Redesigning a nanobody against a bacterial RNA 2',3'-cyclic phosphodiesterase

Let's begin with the surface that the binder covered. On our target, a bacterial RNA 2',3'-cyclic phosphodiesterase, it was a stretch of strands and loops where exposed hydrophobic side chains lay among arginines, lysines and glutamates. The binder was a nanobody of 125 residues. Every structure and every effect on binding here was computed, and none was measured.

The target sequence: MEELIRTFIAVEISKSVRDQISRLEQHLRKEGAKVGWVRPENLHLTLKFLGNVQSVRIEDVVGATQDAVQGIKPFALFFSGLGAFPSLKRPRVIWIGVEEGAVSLGRIQKELEEKLFQRGFAREEREFSPHLTIGRVKSQKGIGGLVSKLEKTQFESEKMRVEQIVVMRSDLKPTGAVYTPLGVCQLV

The starting nanobody: QVQLQESGGGTVQPGGSLKLSCSAAPEIVKYIETMGWFRQAPGQEREFVAGIFWYSGITYYADSVKGRFTISRDNAMNAVYLQMNSVKAEDTAVYYCAADLIADMSTRADDYDYWGQGTQVTVSS

Predicted starting complex, target first:
Amino acid sequence: MEELIRTFIAVEISKSVRDQISRLEQHLRKEGAKVGWVRPENLHLTLKFLGNVQSVRIEDVVGATQDAVQGIKPFALFFSGLGAFPSLKRPRVIWIGVEEGAVSLGRIQKELEEKLFQRGFAREEREFSPHLTIGRVKSQKGIGGLVSKLEKTQFESEKMRVEQIVVMRSDLKPTGAVYTPLGVCQLV
Amino acid sequence: QVQLQESGGGTVQPGGSLKLSCSAAPEIVKYIETMGWFRQAPGQEREFVAGIFWYSGITYYADSVKGRFTISRDNAMNAVYLQMNSVKAEDTAVYYCAADLIADMSTRADDYDYWGQGTQVTVSS
């Protein structure tokens, strides 16, 4: 029987940047708002979410991803600035922006869309806007302290290098999401 | 003003069909990653029915409705639809449209950020 695998393609976040974001999350958590903060080990920058993919198609996904990064050399990635969707004043999703590396991420994402489409996967019909999700607000009750903190906090990461793009399996467990690499595509 | 608005609810015979619609306010559409349908029968918690990725059109379904219900979207009209076929008495519920701001295929109501007011579907016995 064909297994369906919840699949996405992402950039992994370095340990040092994960540690910085963990400290930021601890700082923001003190405001007491009901937020599902992303565990540091689950931090990643998603380039494309594929949904449920038949297990026999995973090697197509990995192959398309390898093709998409061809000719793109390793590059620096720098996270800066706190934001929220839809706004900092009524946050639902809290994220950190990408400053350096956004152009290279955009090139990879554009190639991913094309190579995956050529292999029969759905195309996303919007422009890529890279960001790193760090939390999901669960209630607007008592949100004022967090809103004030988000508006006043400045965040800049250490730079990290992007040397690979990973095709990931996502499994939801009672204790949270578990991610397992399905393929690693090196930038050269 | 209203962020998500359902329509199309009503009474349908077992084995029949019904199509629900949901429109999203323009000011929230650019933030939406996934639209979904949930339902709630009396005395029950809301349960996931179907979801669709707004920009790619990828769909996913609760096991109880697979093969009978189809979710679709019309990005030009800022709308999603739920085509309900081969309905059963157990499909009787208030159906809610919902929007998720994260592309994670969540089936948990707590992960959806915007909600409609609901539309009643009744399968007559």

I'll number residues sequentially along each chain, without an antibody numbering scheme. In the starting model, the binder's Tyr31 and Leu101 shared a hydrophobic patch around target Phe85, while its Phe53 and Met105 met another around target Phe49. Four aspartates of the binder's CDR3 loop, at 100, 104, 111 and 113, gathered around target Arg136. At each step, a script edited the best design so far, which I'll call the parent.

1. The predicted consequence of p.Arg108Lys was preserved binding. In the parent, Arg108 of CDR3 sat close to target Lys138, one positive charge beside another. The lysine kept that charge and found no lasting partner on the target. Losing an awkward neighbour while gaining nothing apparently made little difference, and the starting design remained the parent.

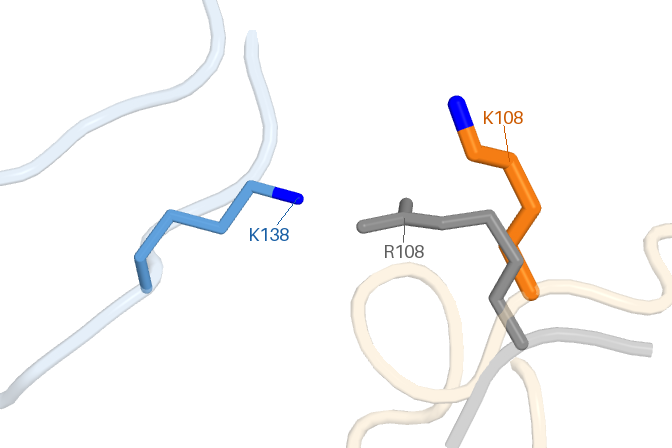
The p.Arg108Lys edit beside target Lys138, with the old side chain in gray, the new one in orange and the target in blue. Here and below, any dashes link polar atoms that lie close in one sampled model; only those that persist from model to model count as bonds in the text.

2. In the presence of p.Tyr31Glu + p.Phe53Leu, modelled binding appeared diminished. Tyr31 of CDR1 had rested against target Phe85 and Pro86, with a hydrogen bond to the Pro86 backbone, and Phe53 of CDR2 had leaned on target Phe49. The variant could not be placed reliably, so I have no new contacts to describe. A charged glutamate seemed a poor match for a hydrophobic patch, but this step could not separate the two edits. The pair was dropped.

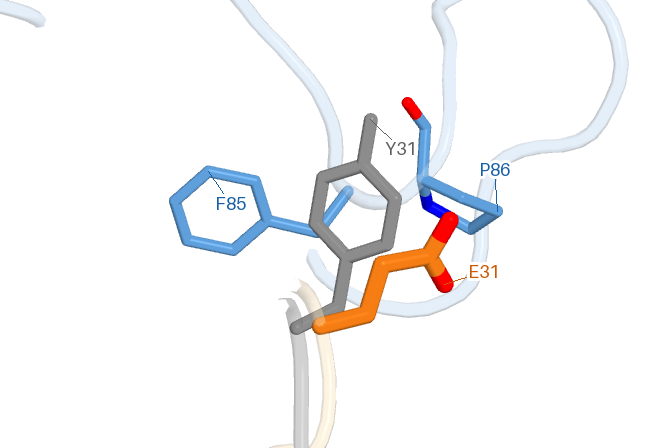
The p.Tyr31Glu edit near target Phe85 and Pro86, with the variant laid onto the parent's pose.

3. When p.Ile58Phe went into the binder, predicted affinity for the target fell. Ile58 of CDR2 had nestled against target Leu50 and Ala122, and with phenylalanine there the binding arrangement became uncertain. Both side chains are hydrophobic, so I suspect shape: a broad, rigid ring may not have fitted where a branched chain did. The parent kept its isoleucine.

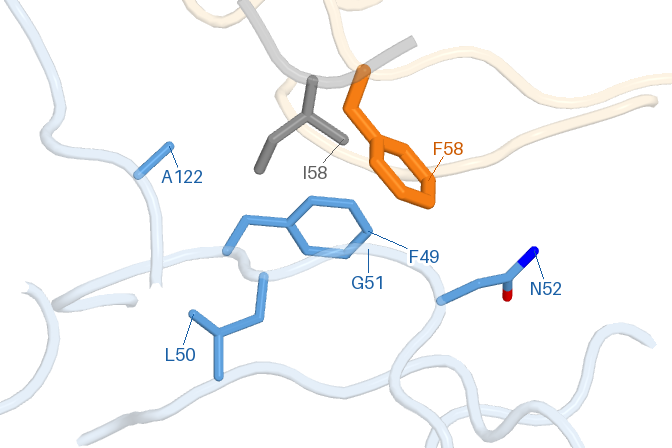
The p.Ile58Phe edit among target Phe49, Leu50, Gly51, Asn52 and Ala122.

4. The flag on p.Ser56Asp was a predicted loss of affinity. Ser56 of CDR2 had only grazed target Ala122, Arg123 and Glu124, yet the variant had no dependable pose. Aspartate may have been repelled by that glutamate, or been costly to strip of water, though such light contacts could not settle the matter. Serine stayed.

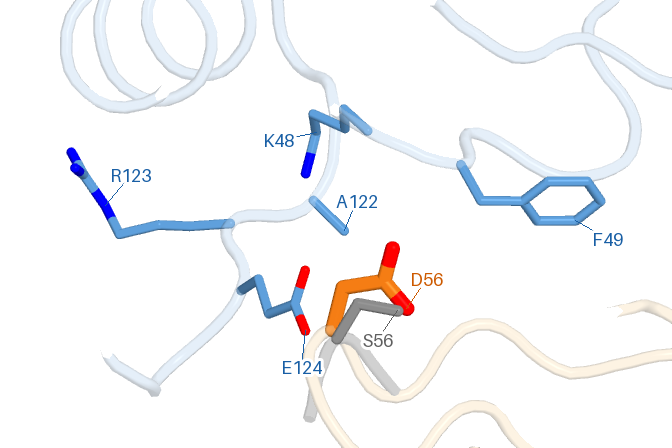
The p.Ser56Asp edit, superimposed on the parent's pose, near target Ala122, Arg123 and Glu124.

5. The p.Leu101Asn variant was predicted to bind the target far worse. Leu101 of CDR3 had been tucked against target Phe85, Arg92 and Val93, and without it no convincing complex emerged. Asparagine is close to leucine in size but ends in a polar amide, which probably had little to gain among those mostly nonpolar surfaces. The parent was unchanged.

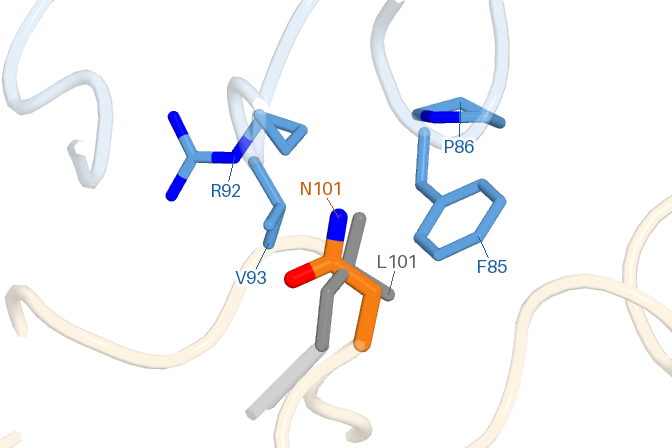
The p.Leu101Asn edit with target Phe85, Pro86, Arg92 and Val93.

6. I'd call p.Tyr114Glu a predicted winner for binding the target. Tyr114, at the end of CDR3, had merely brushed target Pro86 and Arg92, whereas glutamate formed a salt bridge with that arginine, a plausible source of the gain. Elsewhere, binder Ala103 settled against target Phe49, and binder Asp110 gained a backbone hydrogen bond to target Lys138. Binder Glu33 no longer sat near the like charge of target Glu124, and binder Ile58 lost touch with target Leu50. This design became the parent.

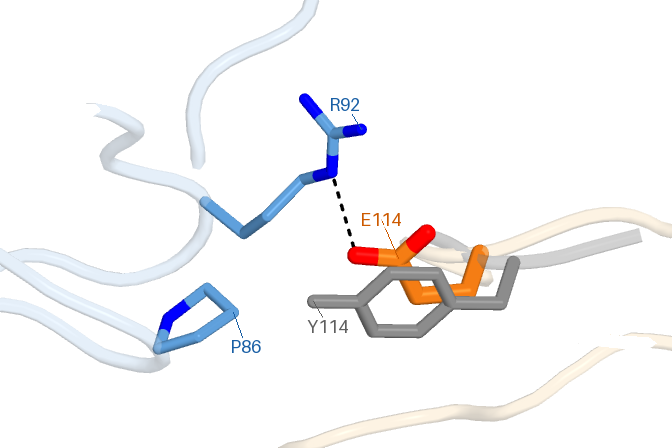
The p.Tyr114Glu edit beside target Pro86 and Arg92.

7. The computed consequence of p.Phe53Leu + p.Arg108Tyr was strengthened binding. In CDR2, Phe53 had touched target Phe49 and Gly51, and leucine kept only the Phe49 contact. In CDR3, Arg108 had by now no regular partner, while tyrosine lay against target Leu172, Lys173 and Pro174. Binder Met105 lost its contact with target Arg6. An aromatic ring suits leucine, proline and the carbon stem of lysine, so the added packing was an attractive explanation, although neither edit was tested alone. Both were carried forward.

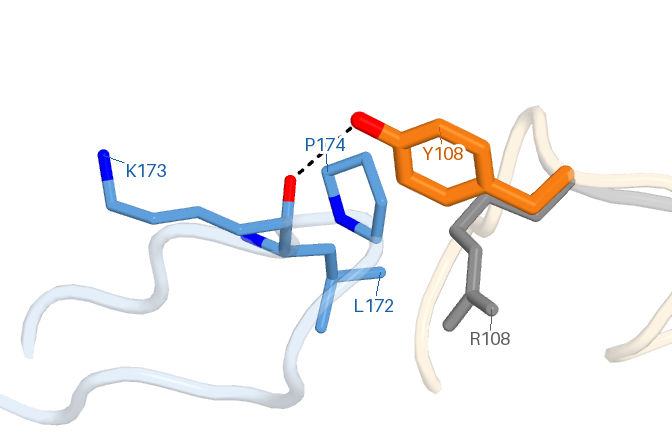
The p.Arg108Tyr edit with target Leu172, Lys173 and Pro174.

8. In the presence of p.Tyr31Asp, predicted binding appeared greatly diminished. The edit removed the CDR1 ring that had covered target Phe85 and Pro86 and hydrogen bonded to the backbone there, and the variant's placement was unreliable. This time position 31 changed alone. Together with step 2, that suggested an acidic side chain could not stand in for the broad face of tyrosine. Tyr31 stayed.

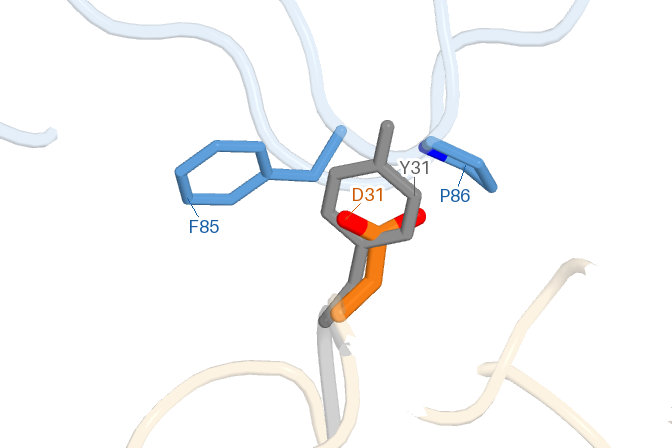
The p.Tyr31Asp edit, overlaid on the parent's pose, beside target Phe85 and Pro86.

9. When p.Asp100Tyr + p.Ser106Trp + p.Asp111Val went into CDR3, expected affinity fell steeply. Both aspartates had formed salt bridges with target Arg136. Asp111 had also lain against that arginine, made a backbone hydrogen bond to it and paired with target Lys138, while Ser106 had only skimmed target Leu172. No trustworthy pose remained. Removing two negative charges from a basic site was a likely cause, but the bulky tryptophan could also have interfered. All three edits were discarded.

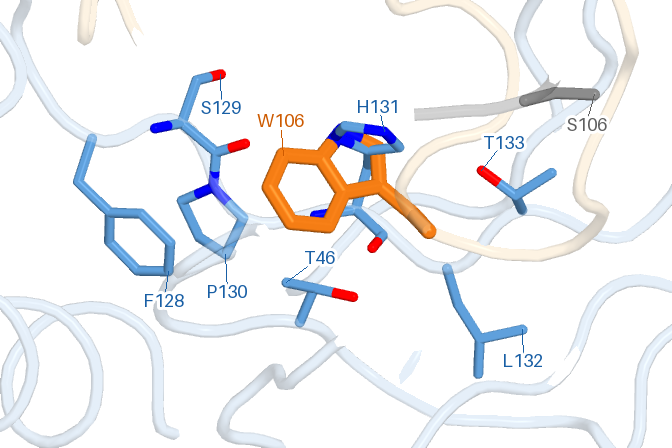
The p.Ser106Trp edit, laid onto the parent's pose, with target Thr46 and the stretch from Phe128 to Thr133.

10. The flag on p.Ile102Pro + p.Ser106Glu + p.Asp111Glu was a large predicted loss of affinity. In the parent's CDR3, Ile102 had pressed against target Val93 and Arg136, Ser106 had lightly touched target Leu172, and Asp111 had bridged target Arg136 and Lys138. The variant could not be positioned with any certainty. Proline may have bent the loop, and glutamate at 111 may have held the same charge too far out, but I could not apportion blame among the three. The parent stood.

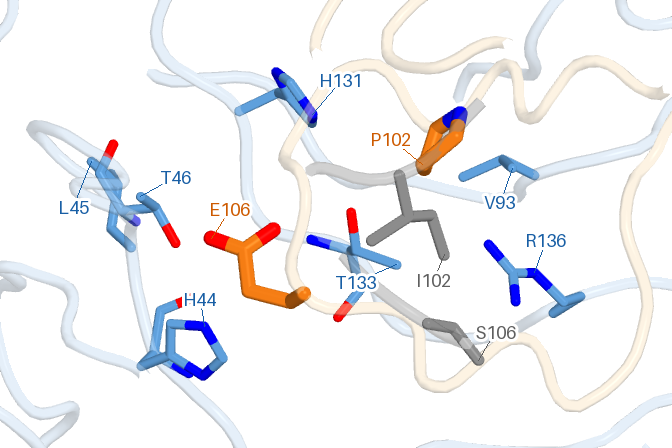
The p.Ser106Glu and p.Ile102Pro edits, set on the parent's pose, with target residues including Val93, His131, Thr133 and Arg136.

11. The p.Ile32Val variant was computed to bind the target better. Ile32 of CDR1 had made no consistent contact, and valine, one carbon smaller, only just reached target Arg126. Next door, binder Tyr31 lost its hydrogen bond to the backbone of target Pro86. These contacts did not explain the improvement. Val32 passed into the new parent.

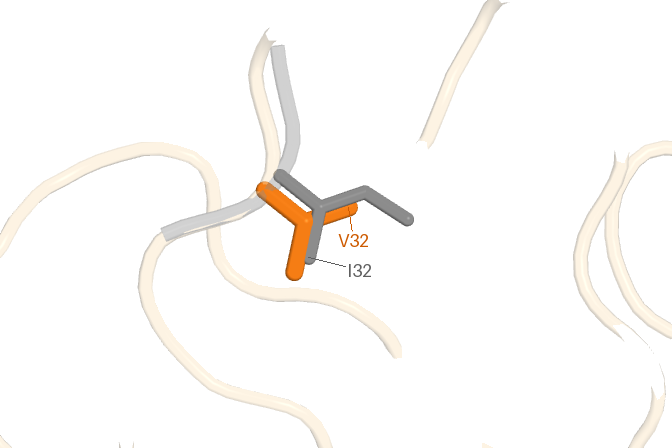
The p.Ile32Val edit, with no target residue near enough to be drawn.

12. I'd call p.Tyr31Leu + p.Leu101Ile a heavy loser for predicted binding. Tyr31 of CDR1 had lain on target Phe85 and Pro86, and Leu101 of CDR3 on target Phe85 and Arg92. Both replacements were hydrophobic, yet the variant found no well-defined place on the target. My inference was that this patch needed particular shapes as well as nonpolar surface, though either edit might have done most of the damage. Neither was kept.

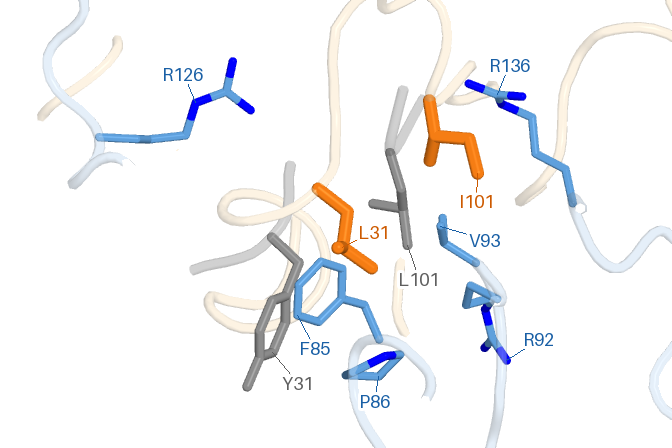
The p.Leu101Ile and p.Tyr31Leu edits with target residues including Phe85, Pro86, Arg92 and Val93.

13. The modelled consequence of p.Ile102Leu + p.Tyr108Glu + p.Asp111Tyr was severely weakened binding. These CDR3 positions had all been engaged: Ile102 with target Val93 and Arg136, Tyr108 with target Leu172 through Pro174, and Asp111 with target Arg136 and Lys138. The new complex was too uncertain to read. Lost packing and a lost salt bridge were both reasonable suspects. Asp111 had also been replaced in steps 9 and 10, but always in company, so its own share stayed unknown. The parent was retained.

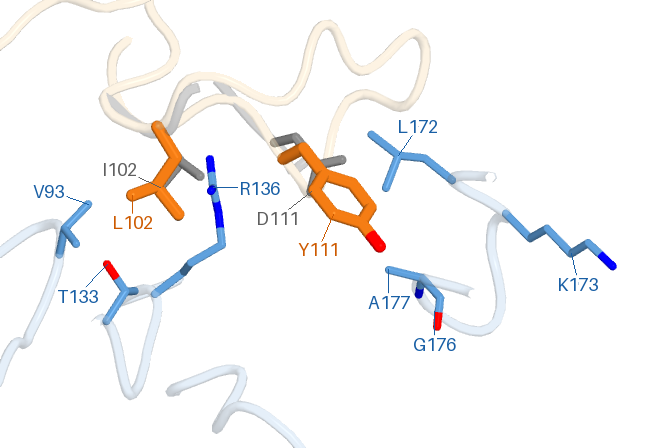
The p.Asp111Tyr and p.Ile102Leu edits with target residues including Val93, Arg136, Leu172 and Lys173.

14. In the presence of p.Val29Ile + p.Ala103Pro + p.Glu114Tyr, computed binding appeared much diminished. Position 29 of CDR1 had no stable contact before or after. In CDR3, Ala103 had sat against target Phe49, which proline hardly reached. Glu114 had by now been forming salt bridges with target Arg90 and Arg92, and tyrosine simply leaned on Arg92. Binder Tyr31 regained its hydrogen bond to target Pro86, while binder Tyr55 lost its backbone hydrogen bond with target Glu125. The missing charge pairs or a constrained loop could have contributed, and the edits were dropped.

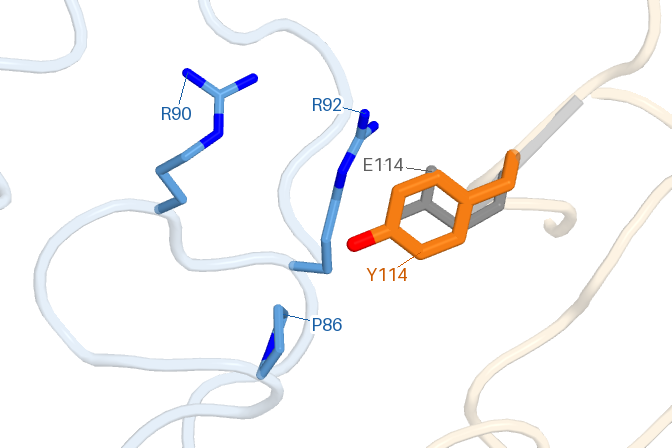
The p.Glu114Tyr edit near target Pro86, Arg90 and Arg92.

15. When p.Ala103Pro + p.Tyr108Lys + p.Glu114Tyr went into CDR3, predicted affinity fell sharply. This time proline preserved the contact with target Phe49. Lysine, however, gave up the packing that Tyr108 had made on target Leu172, Lys173 and Pro174, and Tyr114 again traded salt bridges for contact with target Arg92. Binder Asp111 came to rest on target Arg136, and binder Ile58 parted from target Ala122. Several losses may have added up, and the parent stayed as it was.

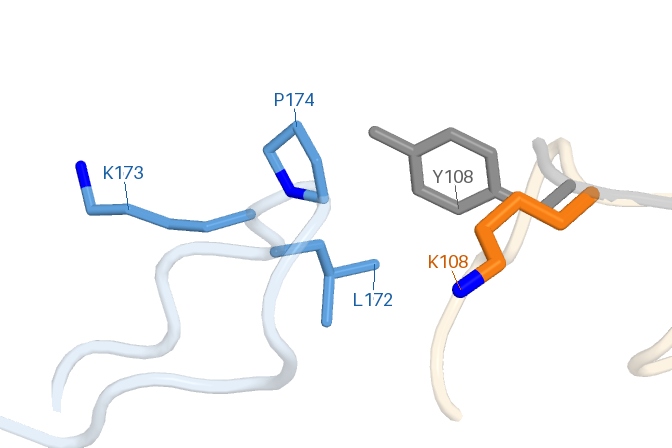
The p.Tyr108Lys edit beside target Leu172, Lys173 and Pro174.

16. The flag on p.Ala103Leu was a large loss of computed affinity. Like the alanine before it, this CDR3 leucine lay against target Phe49, and binder Met105 even recovered its contact with target Arg6. Nothing in those contacts accounted for such a drop. The edit was set aside.

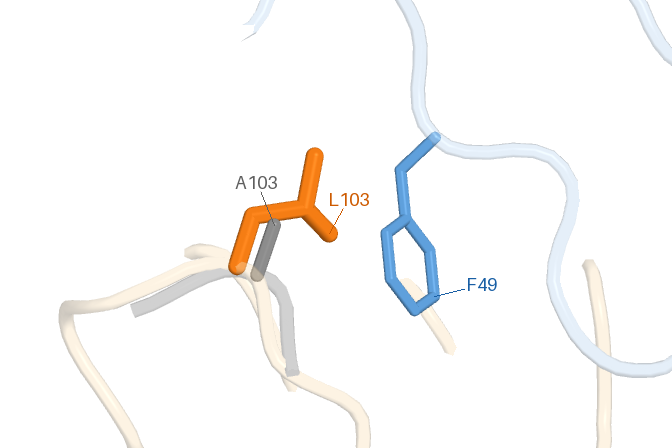
The p.Ala103Leu edit next to target Phe49.

17. The p.Thr34Glu + p.Ala103Leu + p.Glu114Tyr variant was predicted to bind the target better. Neither threonine nor glutamate at position 34 of CDR1 held a persistent contact. In CDR3, Leu103 took over alanine's contact with target Phe49, and Met105 again reached target Arg6. Tyr114 surrendered the salt bridges to target Arg90 and Arg92 and only brushed Pro86 and Arg92. Remember that Leu103 alone had fared badly, and that glutamate had beaten tyrosine at 114 in step 6. The contacts offered no explanation, and I could only infer that the effects of these edits depended on their surroundings. All three were kept.

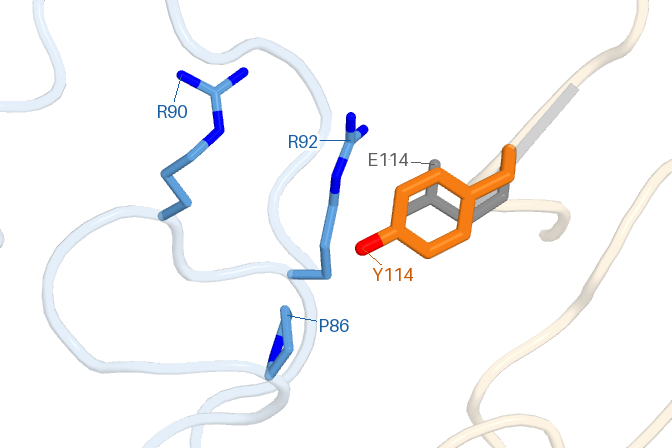
The p.Glu114Tyr edit with target Pro86, Arg90 and Arg92.

That last design was the best overall, with a confidently modelled interface and far better predicted binding than the start. It carried p.Ile32Val + p.Thr34Glu + p.Phe53Leu + p.Ala103Leu + p.Arg108Tyr, and position 114 had returned to its original tyrosine.

The final sequence: QVQLQESGGGTVQPGGSLKLSCSAAPEIVKYVEEMGWFRQAPGQEREFVAGILWYSGITYYADSVKGRFTISRDNAMNAVYLQMNSVKAEDTAVYYCAADLILDMSTYADDYDYWGQGTQVTVSS

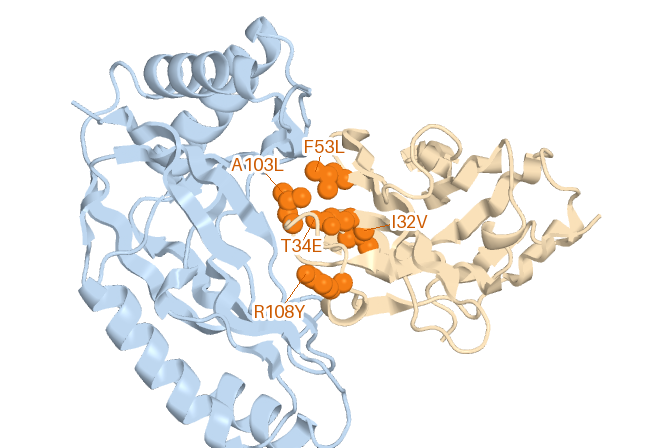
The whole final complex, with the target in pale blue, the binder in pale orange and the side chains that differ from the start as orange spheres.

So what did this target want from a binder? The predictions favored Tyr31 and Leu101 on the patch around target Phe85, where single polar replacements were very costly. They also favored an acidic CDR3, with aspartates at 100, 104, 111 and 113 around target Arg136 and Asp111 reaching target Lys138, although none of these was tested alone. Around target Phe49, the best model placed the hydrophobic Leu53, Leu103 and Met105, with the branched Ile58 nearby on target Leu50 and Ala122. The binder's Tyr108 added a ring against target Leu172, while its Glu33 and Tyr55, never edited, engaged target Arg126.

The predictions argued against acids at binder positions 31 and 56, a polar amide at 101 and phenylalanine at 58. Less directly, they discouraged replacing Ile102 or Asp111, or putting proline at 103. Some preferences were conditional: glutamate at 114 helped as a single edit but was absent from the best design, and leucine at 103 was favored only alongside Glu34 and Tyr114, so the predictions supported keeping those three residues together.